Target, a Mur ligase C-terminal domain-containing protein from a Gammaproteobacteria bacterium: MKKKKELVQLAFSKSDLIDKSIEALLTFERLQHRYEILGIRNGLTYINDSKSTNISSLLTAVNSTERLYGKRKVVLICGGDSKNQDFSKIKKGALDSLKKILIYGKDKENIINEIGDKADCLLVEDLEDAVNKSRTVSIKGDVVLLSPSCASTDMFLDYKDRGDKFRELSGFS

Starting nanobody (VHH), numbered sequentially along the chain: QVQLVESGGGLVQAEGSLRLSCLVSGDVEDVSQMGWYRQAPGKQREFVARILESGVIKYADSVRGRFTISKDNSKKTLYLQMGSLQPEDTAVYYCRLQALYTYWGQGTQVTVSS

A model of the two together, with the target as the first chain:
């Protein structure tokens, strides 16, 4: 009977689609803010690594981005509440692939004090100022990487709020 | 155009003193830090001292206690007072300004004879 067969086939397809949609949403949520390549806008690649709250995560993102895009192409945005992390432990040379580091947030003075002799650093007022200045210093083919290495709660609700704001400021909402 | 012009280098005997100056010409906004670097013959350029816009200072271990960095915002000039100079301090000394862009001076030679 065509009608019963079509109803069973439709019900099975909807159930399978719902399960795959749930799996995709869960995977999508886990991938957001964790080295999330947002895309290209006006010749610049934007990468959201807002989940980065420590120096180890920062260095992983820096190394990955150098591997993908090359040396001296990456403008790093970092900062926030460092939770008393010791940025002086970053080895000389570890930041050499970066074009510039834009530092904002509660602990920006401490961060530049500890790494300002190891990289080209600029203090900025906030994330919006960082994104605006990142565009000014960049040329086509460059990468804007948000990898804060700091907690976000000095200026944001959480790391998701910070990453969503970065996405909005970069033009990817 | 922003330019950095160093002066005050020269030949000095060991244990002597020199004062380097770096004049900043042109308009520069949002300066984060200024500093001194040096490059000895056959070596890579190395950090000497820097001062943040806030006034916080950092020195390389090799010059701590002998060198003093300072700035005079009204004269747009960065200084490096170098005391107790040793032959190992012989180098070309460069001024660096970090703002939206990074600027370097052309350098001034310091030669310390024994």
């Amino acid at each position: 009977m065509k009608k019963k067969k079509e109803l069973v086939q439709l019900a099975f397809s909807k159930s399978d689609l719902i399960d795959k949609s749930i799996e995709a949403l869960l995977t999508f949520e886990r991938l957001q803010h964790r080295y999330e390549i947002l895309g290209i806008r006006n010749g610049l690649t934007y990468i959201n690594d807002s989940k980065s709250t420590n120096i180890s995560s920062l260095l992983t993102a820096v190394n990955s981005t150098e591997r993908l895009y090359g040396k001296r192409k990456v403008v790093l945005i970092c900062g926030g509440d460092s939770k008393n992390q010791d940025f002086s432990k970053i080895k000389k040379g570890a930041l050499d692939s970066l074009k510039k580091i834009l530092i904002y947030g509660k602990d920006k003075e401490n961060i530049i004090n500890e790494i300002g002799d190891k990289a080209d650093c600029l203090l900025v007022e906030d994330l919006e100022d960082a994104v605006n200045k990142s565009r000014t210093v960049s040329i086509k083919g460059d990468v804007v990487l948000l990898s804060p290495s700091c907690a976000s709660t000095d200026m944001f609700l959480d790391y998701k709020d910070r990453g969503d704001k970065f996405r909005e400021l970069s033009g990817f909402s | 155009q922003v330019q950095l012009v160093e002066s005050g280098g020269g030949l000095v005997q060991a244990e002597g003193s020199l004062r380097l100056s770096c004049l900043v010409s042109g308009d520069v906004e949002d300066v984060s830090q200024m500093g001194w670097y040096r490059q000895a013959p056959g070596k890579q350029r190395e950090f000497v001292a820097r001062i943040l816009e806030s006034g916080v200072i950092k020195y390389a271990d090799s010059v701590r206690g002998r060198f003093t960095i300072s700035k005079d915002n009204s004269k747009k000039t960065l200084y490096l007072q170098m005391g107790s100079l040793q032959p190992e301090d012989t180098a070309v000394y460069y001024c660096r300004l970090q703002a939206l862009y990074t600027y370097w001076g052309q350098g001034t030679q310091v030669t310390v004879s024994s």

All structures and binding effects described here are computed, and none is measured.

## Step 1: L52P

L52P replaces the binder's Leu52, a CDR2 residue that rests against target Ile112 and Asn113. Relative to the template (the best design so far, here the starting nanobody), the swap makes a poorer predicted binder. Pro52 only grazes Asn113, and binder Gln33 loses its hydrogen bond to the backbone of target Gly116. Proline probably covers too little of this target helix and may also distort the loop.

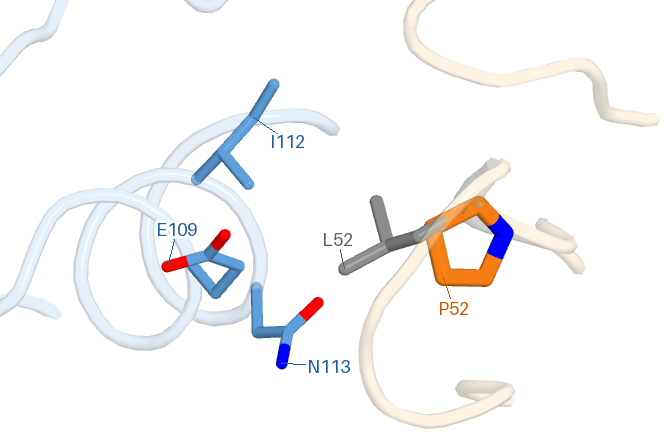
L52P beside target Glu109, Ile112 and Asn113, with the old side chain in gray, the new one in orange and target residues in blue. Dashes in these pictures mark polar contacts in a single prediction; the text counts only contacts that most of the models share.

## Step 2: L52I

L52I exchanges the same leucine, lying on target Ile112 and Asn113, for its isomer. Predicted affinity is about level with that of the template, which keeps Leu52. Ile52 still packs against Ile112, binder Lys58 settles against target Asp117, and binder Glu53 approaches the like-charged target Glu109. A hydrophobic side chain that reaches Ile112 appears sufficient here.

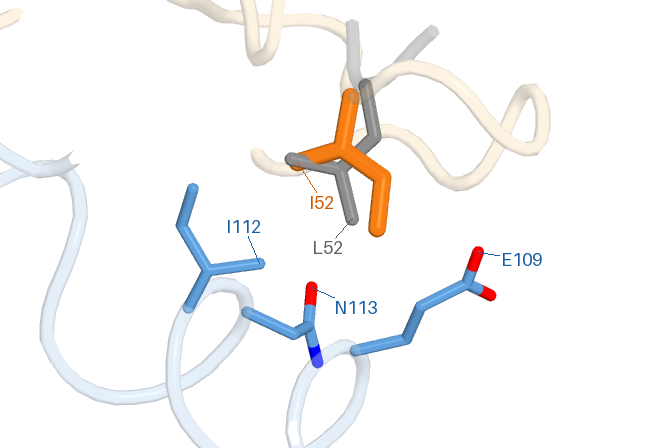
L52I with target Glu109, Ile112 and Asn113.

## Step 3: V56E+Y101E

V56E+Y101E alters Val56 in CDR2, which brushes target Asn113, and Tyr101 in CDR3, which lightly contacts target Lys100, Thr136 and Val137. Modelled binding deteriorates versus the template. Glu56 lies near target Glu109, and Glu101 keeps only a faint contact with Lys100. Repulsion from Glu109 may outweigh new contacts made by binder Gln98 and Leu100, although either swap could be responsible.

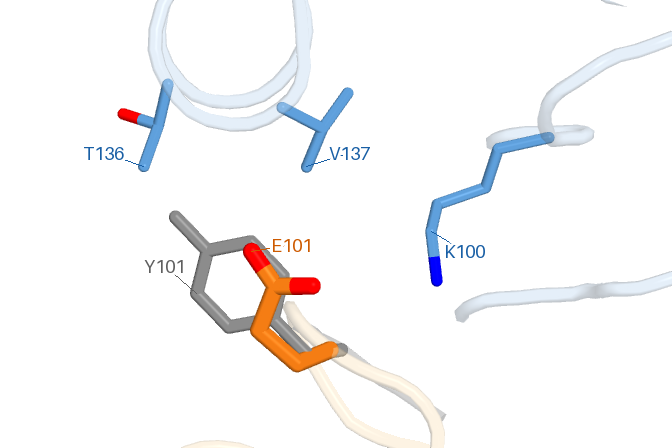
Y101E with target Lys100, Thr136 and Val137.

## Step 4: V56T

V56T puts a hydroxyl where the binder's valine skims target Asn113. The result is predicted to be an equivalent binder, and the template is unchanged. Thr56 makes only glancing contact with target Glu109 and Asn113, suggesting that this peripheral site accepts a neutral residue of similar shape.

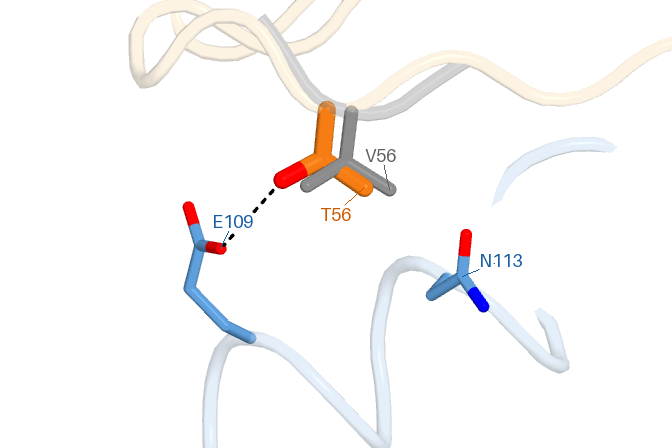
V56T near target Glu109 and Asn113.

## Step 5: A99Y

A99Y enlarges Ala99 in CDR3, whose backbone forms a hydrogen bond with target Lys100. Computed affinity falls far below that of the template. The complex cannot be modelled reliably, so the tyrosine's contacts are unknown. One possibility is that a ring does not fit where the loop's backbone runs so close to the target.

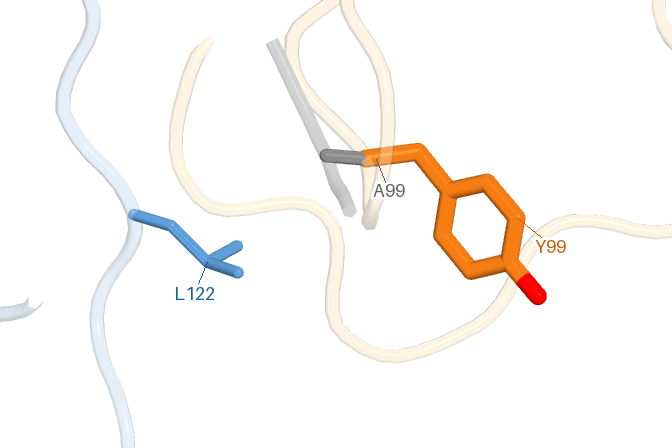
A99Y with target Leu122.

## Step 6: L100S

L100S shortens Leu100 in CDR3, which lies against target Lys133 and Val137 and hydrogen-bonds through its backbone to target Lys100. Predicted binding deteriorates sharply versus the template. No dependable binding geometry emerges, but a small polar serine would be expected to give up the leucine's hydrophobic packing on this helix.

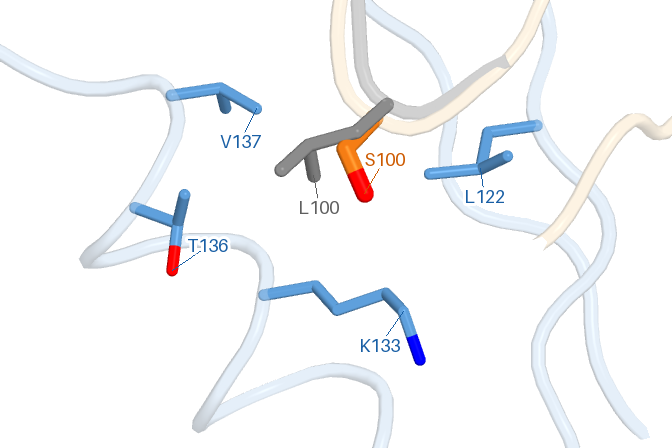
L100S among target Leu122, Lys133, Thr136 and Val137.

## Step 7: K58Y+Y101L

K58Y+Y101L replaces Lys58 in CDR2, which forms a salt bridge with target Asp117, and binder Tyr101, which sits loosely by target Lys100, Thr136 and Val137. The pair makes a far poorer predicted binder than the template. The nanobody's placement becomes too uncertain to assign contacts. Losing the positive charge or adding bulk near Asp117 may contribute, but the effects of the two swaps cannot be separated.

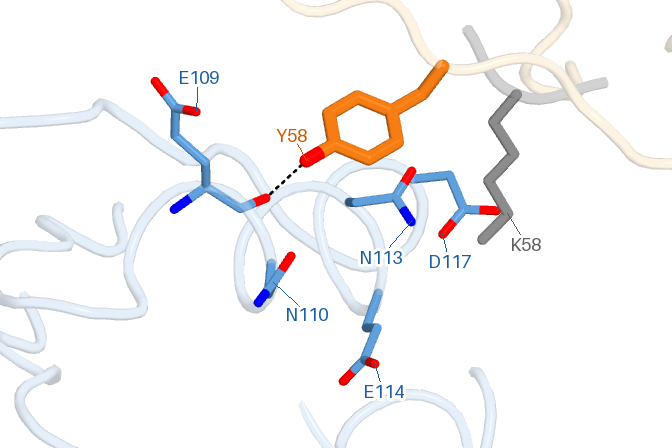
K58Y with target Glu109, Asn110, Asn113, Glu114 and Asp117.

## Step 8: Y101V+T102L

Y101V+T102L changes the loosely engaged Tyr101 and its CDR3 neighbor Thr102, which hydrogen-bonds to target Asp120. Expected affinity is neither clearly raised nor lowered, so the template stays. Val101 has no lasting target contact, Leu102 leans on Asp120, and binder Leu52 gains packing with target Glu109. The threonine's hydrogen bond seems dispensable, or else the new packing offsets its loss.

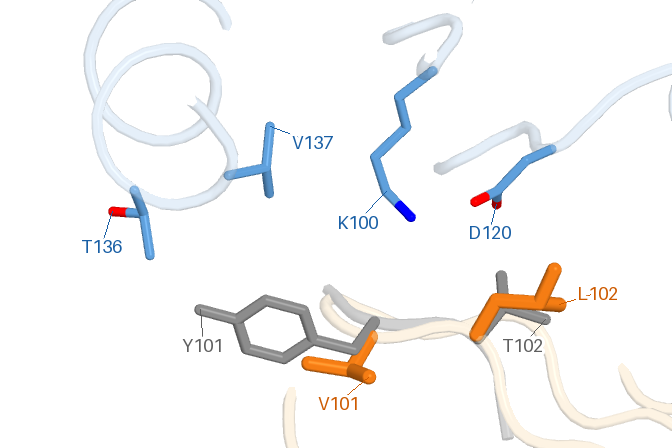
Y101V+T102L with target Lys100, Asp120, Thr136 and Val137.

## Step 9: T102S

T102S removes a methyl group from the binder threonine that bonds to target Asp120. Predicted binding improves, and the swap enters the template. Ser102 only lightly contacts target Lys100 and Asp120, while binder Lys58 gains packing against target Asp117. These contacts do not readily explain the gain, though a smaller residue may let CDR3 settle more easily.

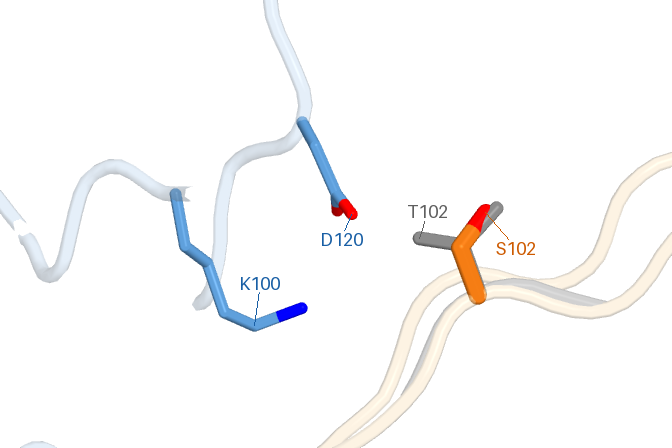
T102S beside target Lys100 and Asp120.

## Step 10: L52V+Y101G

L52V+Y101G trims binder Leu52, which covers target Ile112 and Asn113, and removes the Tyr101 side chain from the edge of target Lys100, Thr136 and Val137. Relative to the template, this makes a poorer modelled binder. Val52 merely skims the helix and Gly101 only brushes Lys100, although binder Val56 now packs against Asn113. Lost nonpolar surface at either site, or both, is the likely cost.

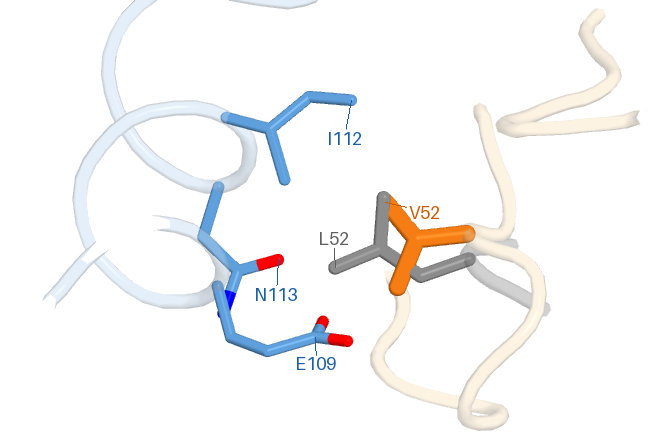
L52V with target Glu109, Ile112 and Asn113.

## Step 11: Y101F

Y101F takes the hydroxyl off binder Tyr101, whose contacts with target Lys100, Thr136 and Val137 are marginal. Predicted affinity is raised, and the template now carries Y101F+T102S. Phe101 packs against Thr136 and Val137, binder Arg96 gains a salt bridge with target Asp120, and binder Ser102 hydrogen-bonds to Lys100. With no hydroxyl to accommodate, the ring probably sits more closely on this partly hydrophobic patch and helps position the rest of CDR3.

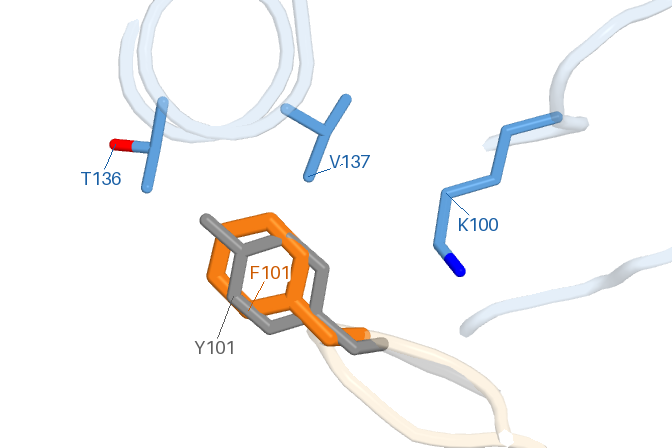
Y101F with target Lys100, Thr136 and Val137.

## Step 12: R96Y

R96Y replaces the CDR3 arginine that now pairs with target Asp120. Computed binding deteriorates greatly versus the template. Tyr96 scarcely reaches target Gly116, and binder Gln33 loses its packing on target Ile112, though binder Gln98 gains a hydrogen bond to the backbone of target Cys121. The likeliest cause is that a neutral ring cannot replace the charge pair.

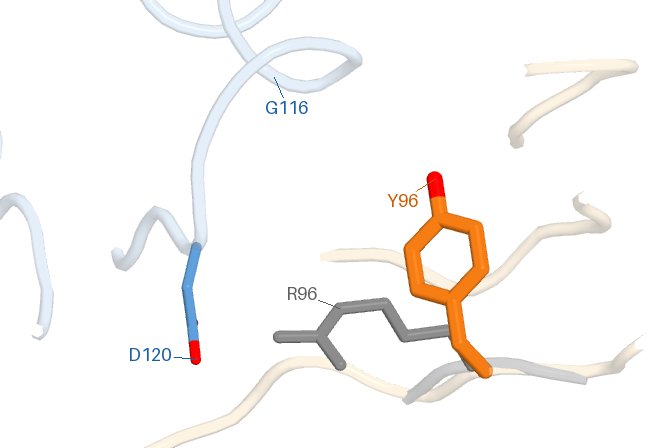
R96Y with target Gly116 and Asp120.

## Step 13: E29Q+Q33A

E29Q+Q33A alters CDR1, where Glu29 has no persistent target contact and Gln33 packs against target Ile112 and Gly116, hydrogen-bonding to the latter's backbone. The pair makes a better predicted binder and joins the template. Neither new residue steadily touches the target. Instead, binder Asp30, Ser32 and Tyr37 gain packing with target Lys133, Leu123 and Asp117, respectively. Binder Lys58 loses its salt bridge to Asp117, and binder Gln98 its bond to the backbone of target Ala119. The nanobody may be seating itself more snugly, but neither swap can be credited alone.

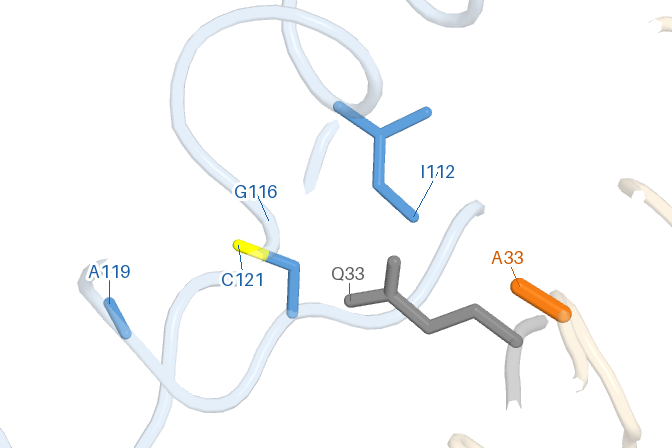
Q33A with target Ile112, Gly116, Ala119 and Cys121.

## Step 14: L100Y

L100Y replaces binder Leu100, now resting on target Lys133, Thr136 and Val137 with its backbone bonded to target Lys100. Modelled affinity is greatly lowered relative to the template. Tyr100 keeps the backbone bond and both packs and hydrogen-bonds with Thr136, but no longer rests on Lys133 or Val137. Binder Phe101 also loses its packing on Val137, and binder Ser102 its bond to target Asp120. The larger, more polar side chain seems to fit poorly and displace its neighbors.

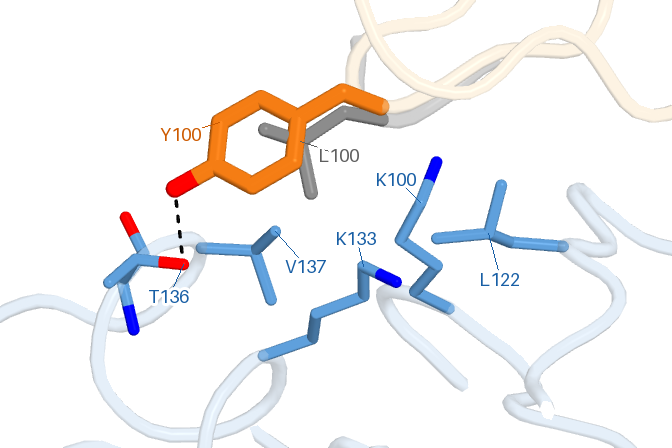
L100Y among target Lys100, Leu122, Lys133, Thr136 and Val137.

## Step 15: R96K+L100D

R96K+L100D changes binder Arg96, the partner of target Asp120, and binder Leu100, which covers target Lys133, Thr136 and Val137. Predicted binding deteriorates steeply versus the template. Lys96 keeps the charge but forms no salt bridge, and Asp100 only grazes target Lys100, Leu122 and Val137. The backbone bonds from binder positions 99 and 100 to Lys100 disappear, as do contacts made by binder Tyr37 and Gln98. A carboxylate on a hydrophobic patch is probably costly, and lysine's shorter reach may add to the loss.

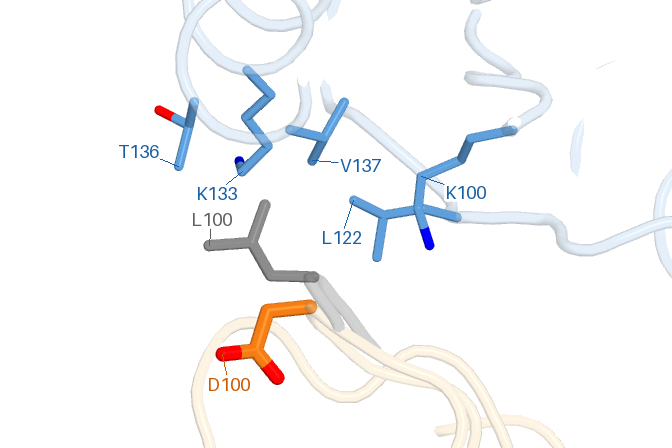
L100D among target Lys100, Leu122, Lys133, Thr136 and Val137.

## Step 16: L52F+R96Y

L52F+R96Y puts rings in place of binder Leu52, now against target Glu109 and Ile112, and binder Arg96, paired with target Asp120. The result is a far poorer predicted binder than the template. Phe52 keeps the leucine's contacts and adds target Leu123, but Tyr96 hardly meets Asp120. Binder Ser32 loses packing on target Leu122, and binder Arg50 and Gln98 lose contacts with target Gly116. R96Y alone is very damaging in step 12 and could account for this result, leaving the effect of L52F unresolved.

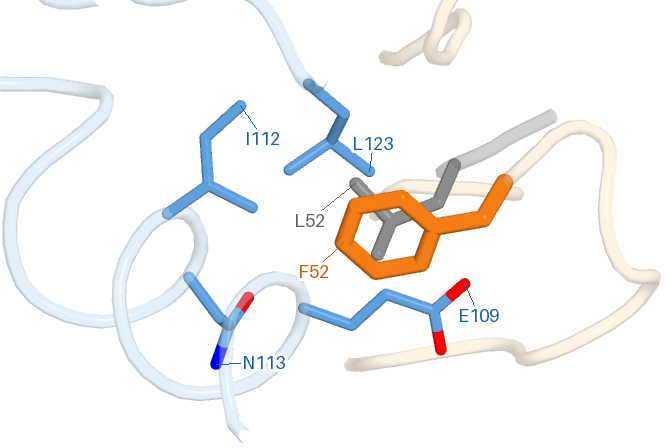
L52F with target Glu109, Ile112, Asn113 and Leu123.

## The resulting design

The best design overall carries E29Q+Q33A+Y101F+T102S: QVQLVESGGGLVQAEGSLRLSCLVSGDVQDVSAMGWYRQAPGKQREFVARILESGVIKYADSVRGRFTISKDNSKKTLYLQMGSLQPEDTAVYYCRLQALFSYWGQGTQVTVSS

It is predicted to bind far better than the starting nanobody, and its interface is modelled with confidence.

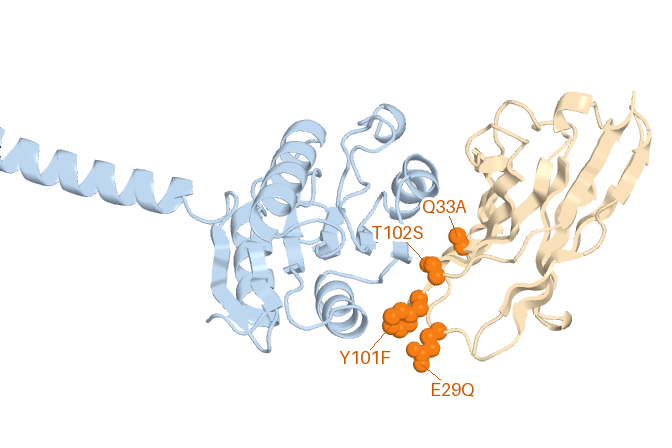
The final complex, with the target in pale blue, the binder in pale orange and side chains that differ from the start as orange spheres.

The predictions favor a CDR3 that combines a charge pair with closely fitted hydrophobic residues. Arg96 pairs with target Asp120, and the backbones of the small Ala99 and of Leu100 bond to target Lys100. Leucine at 100 covers target Lys133, Thr136 and Val137, phenylalanine at 101 joins it on Val137, and serine at 102 hydrogen-bonds to Asp120.

Outside CDR3, the models favor leucine or isoleucine at binder position 52, against target Ile112, and the combination of Gln29 and Ala33 in CDR1. Binder Asp30 pairs with target Lys133, and Ser32 bonds to the target strand at Leu123. In CDR2, Arg50 and Lys58 bond to target Asn113, and Ser54 to target Glu109. Framework Tyr37 and Phe47 rest on target Asp117, and Gln44 bonds to target Lys92. None of these supporting residues is varied alone, so their individual weight is unknown.

The predictions disfavor tyrosine at binder positions 96 and 99, serine or tyrosine at 100, and proline at 52. Paired swaps that place acids at 56 and 101 or at 100, shrink both 52 and 101, or combine Tyr58 with Leu101 also fare poorly. Overall, they reward preserving the Asp120 salt bridge and the nonpolar fit around target Val137 more consistently than adding hydrogen bonds.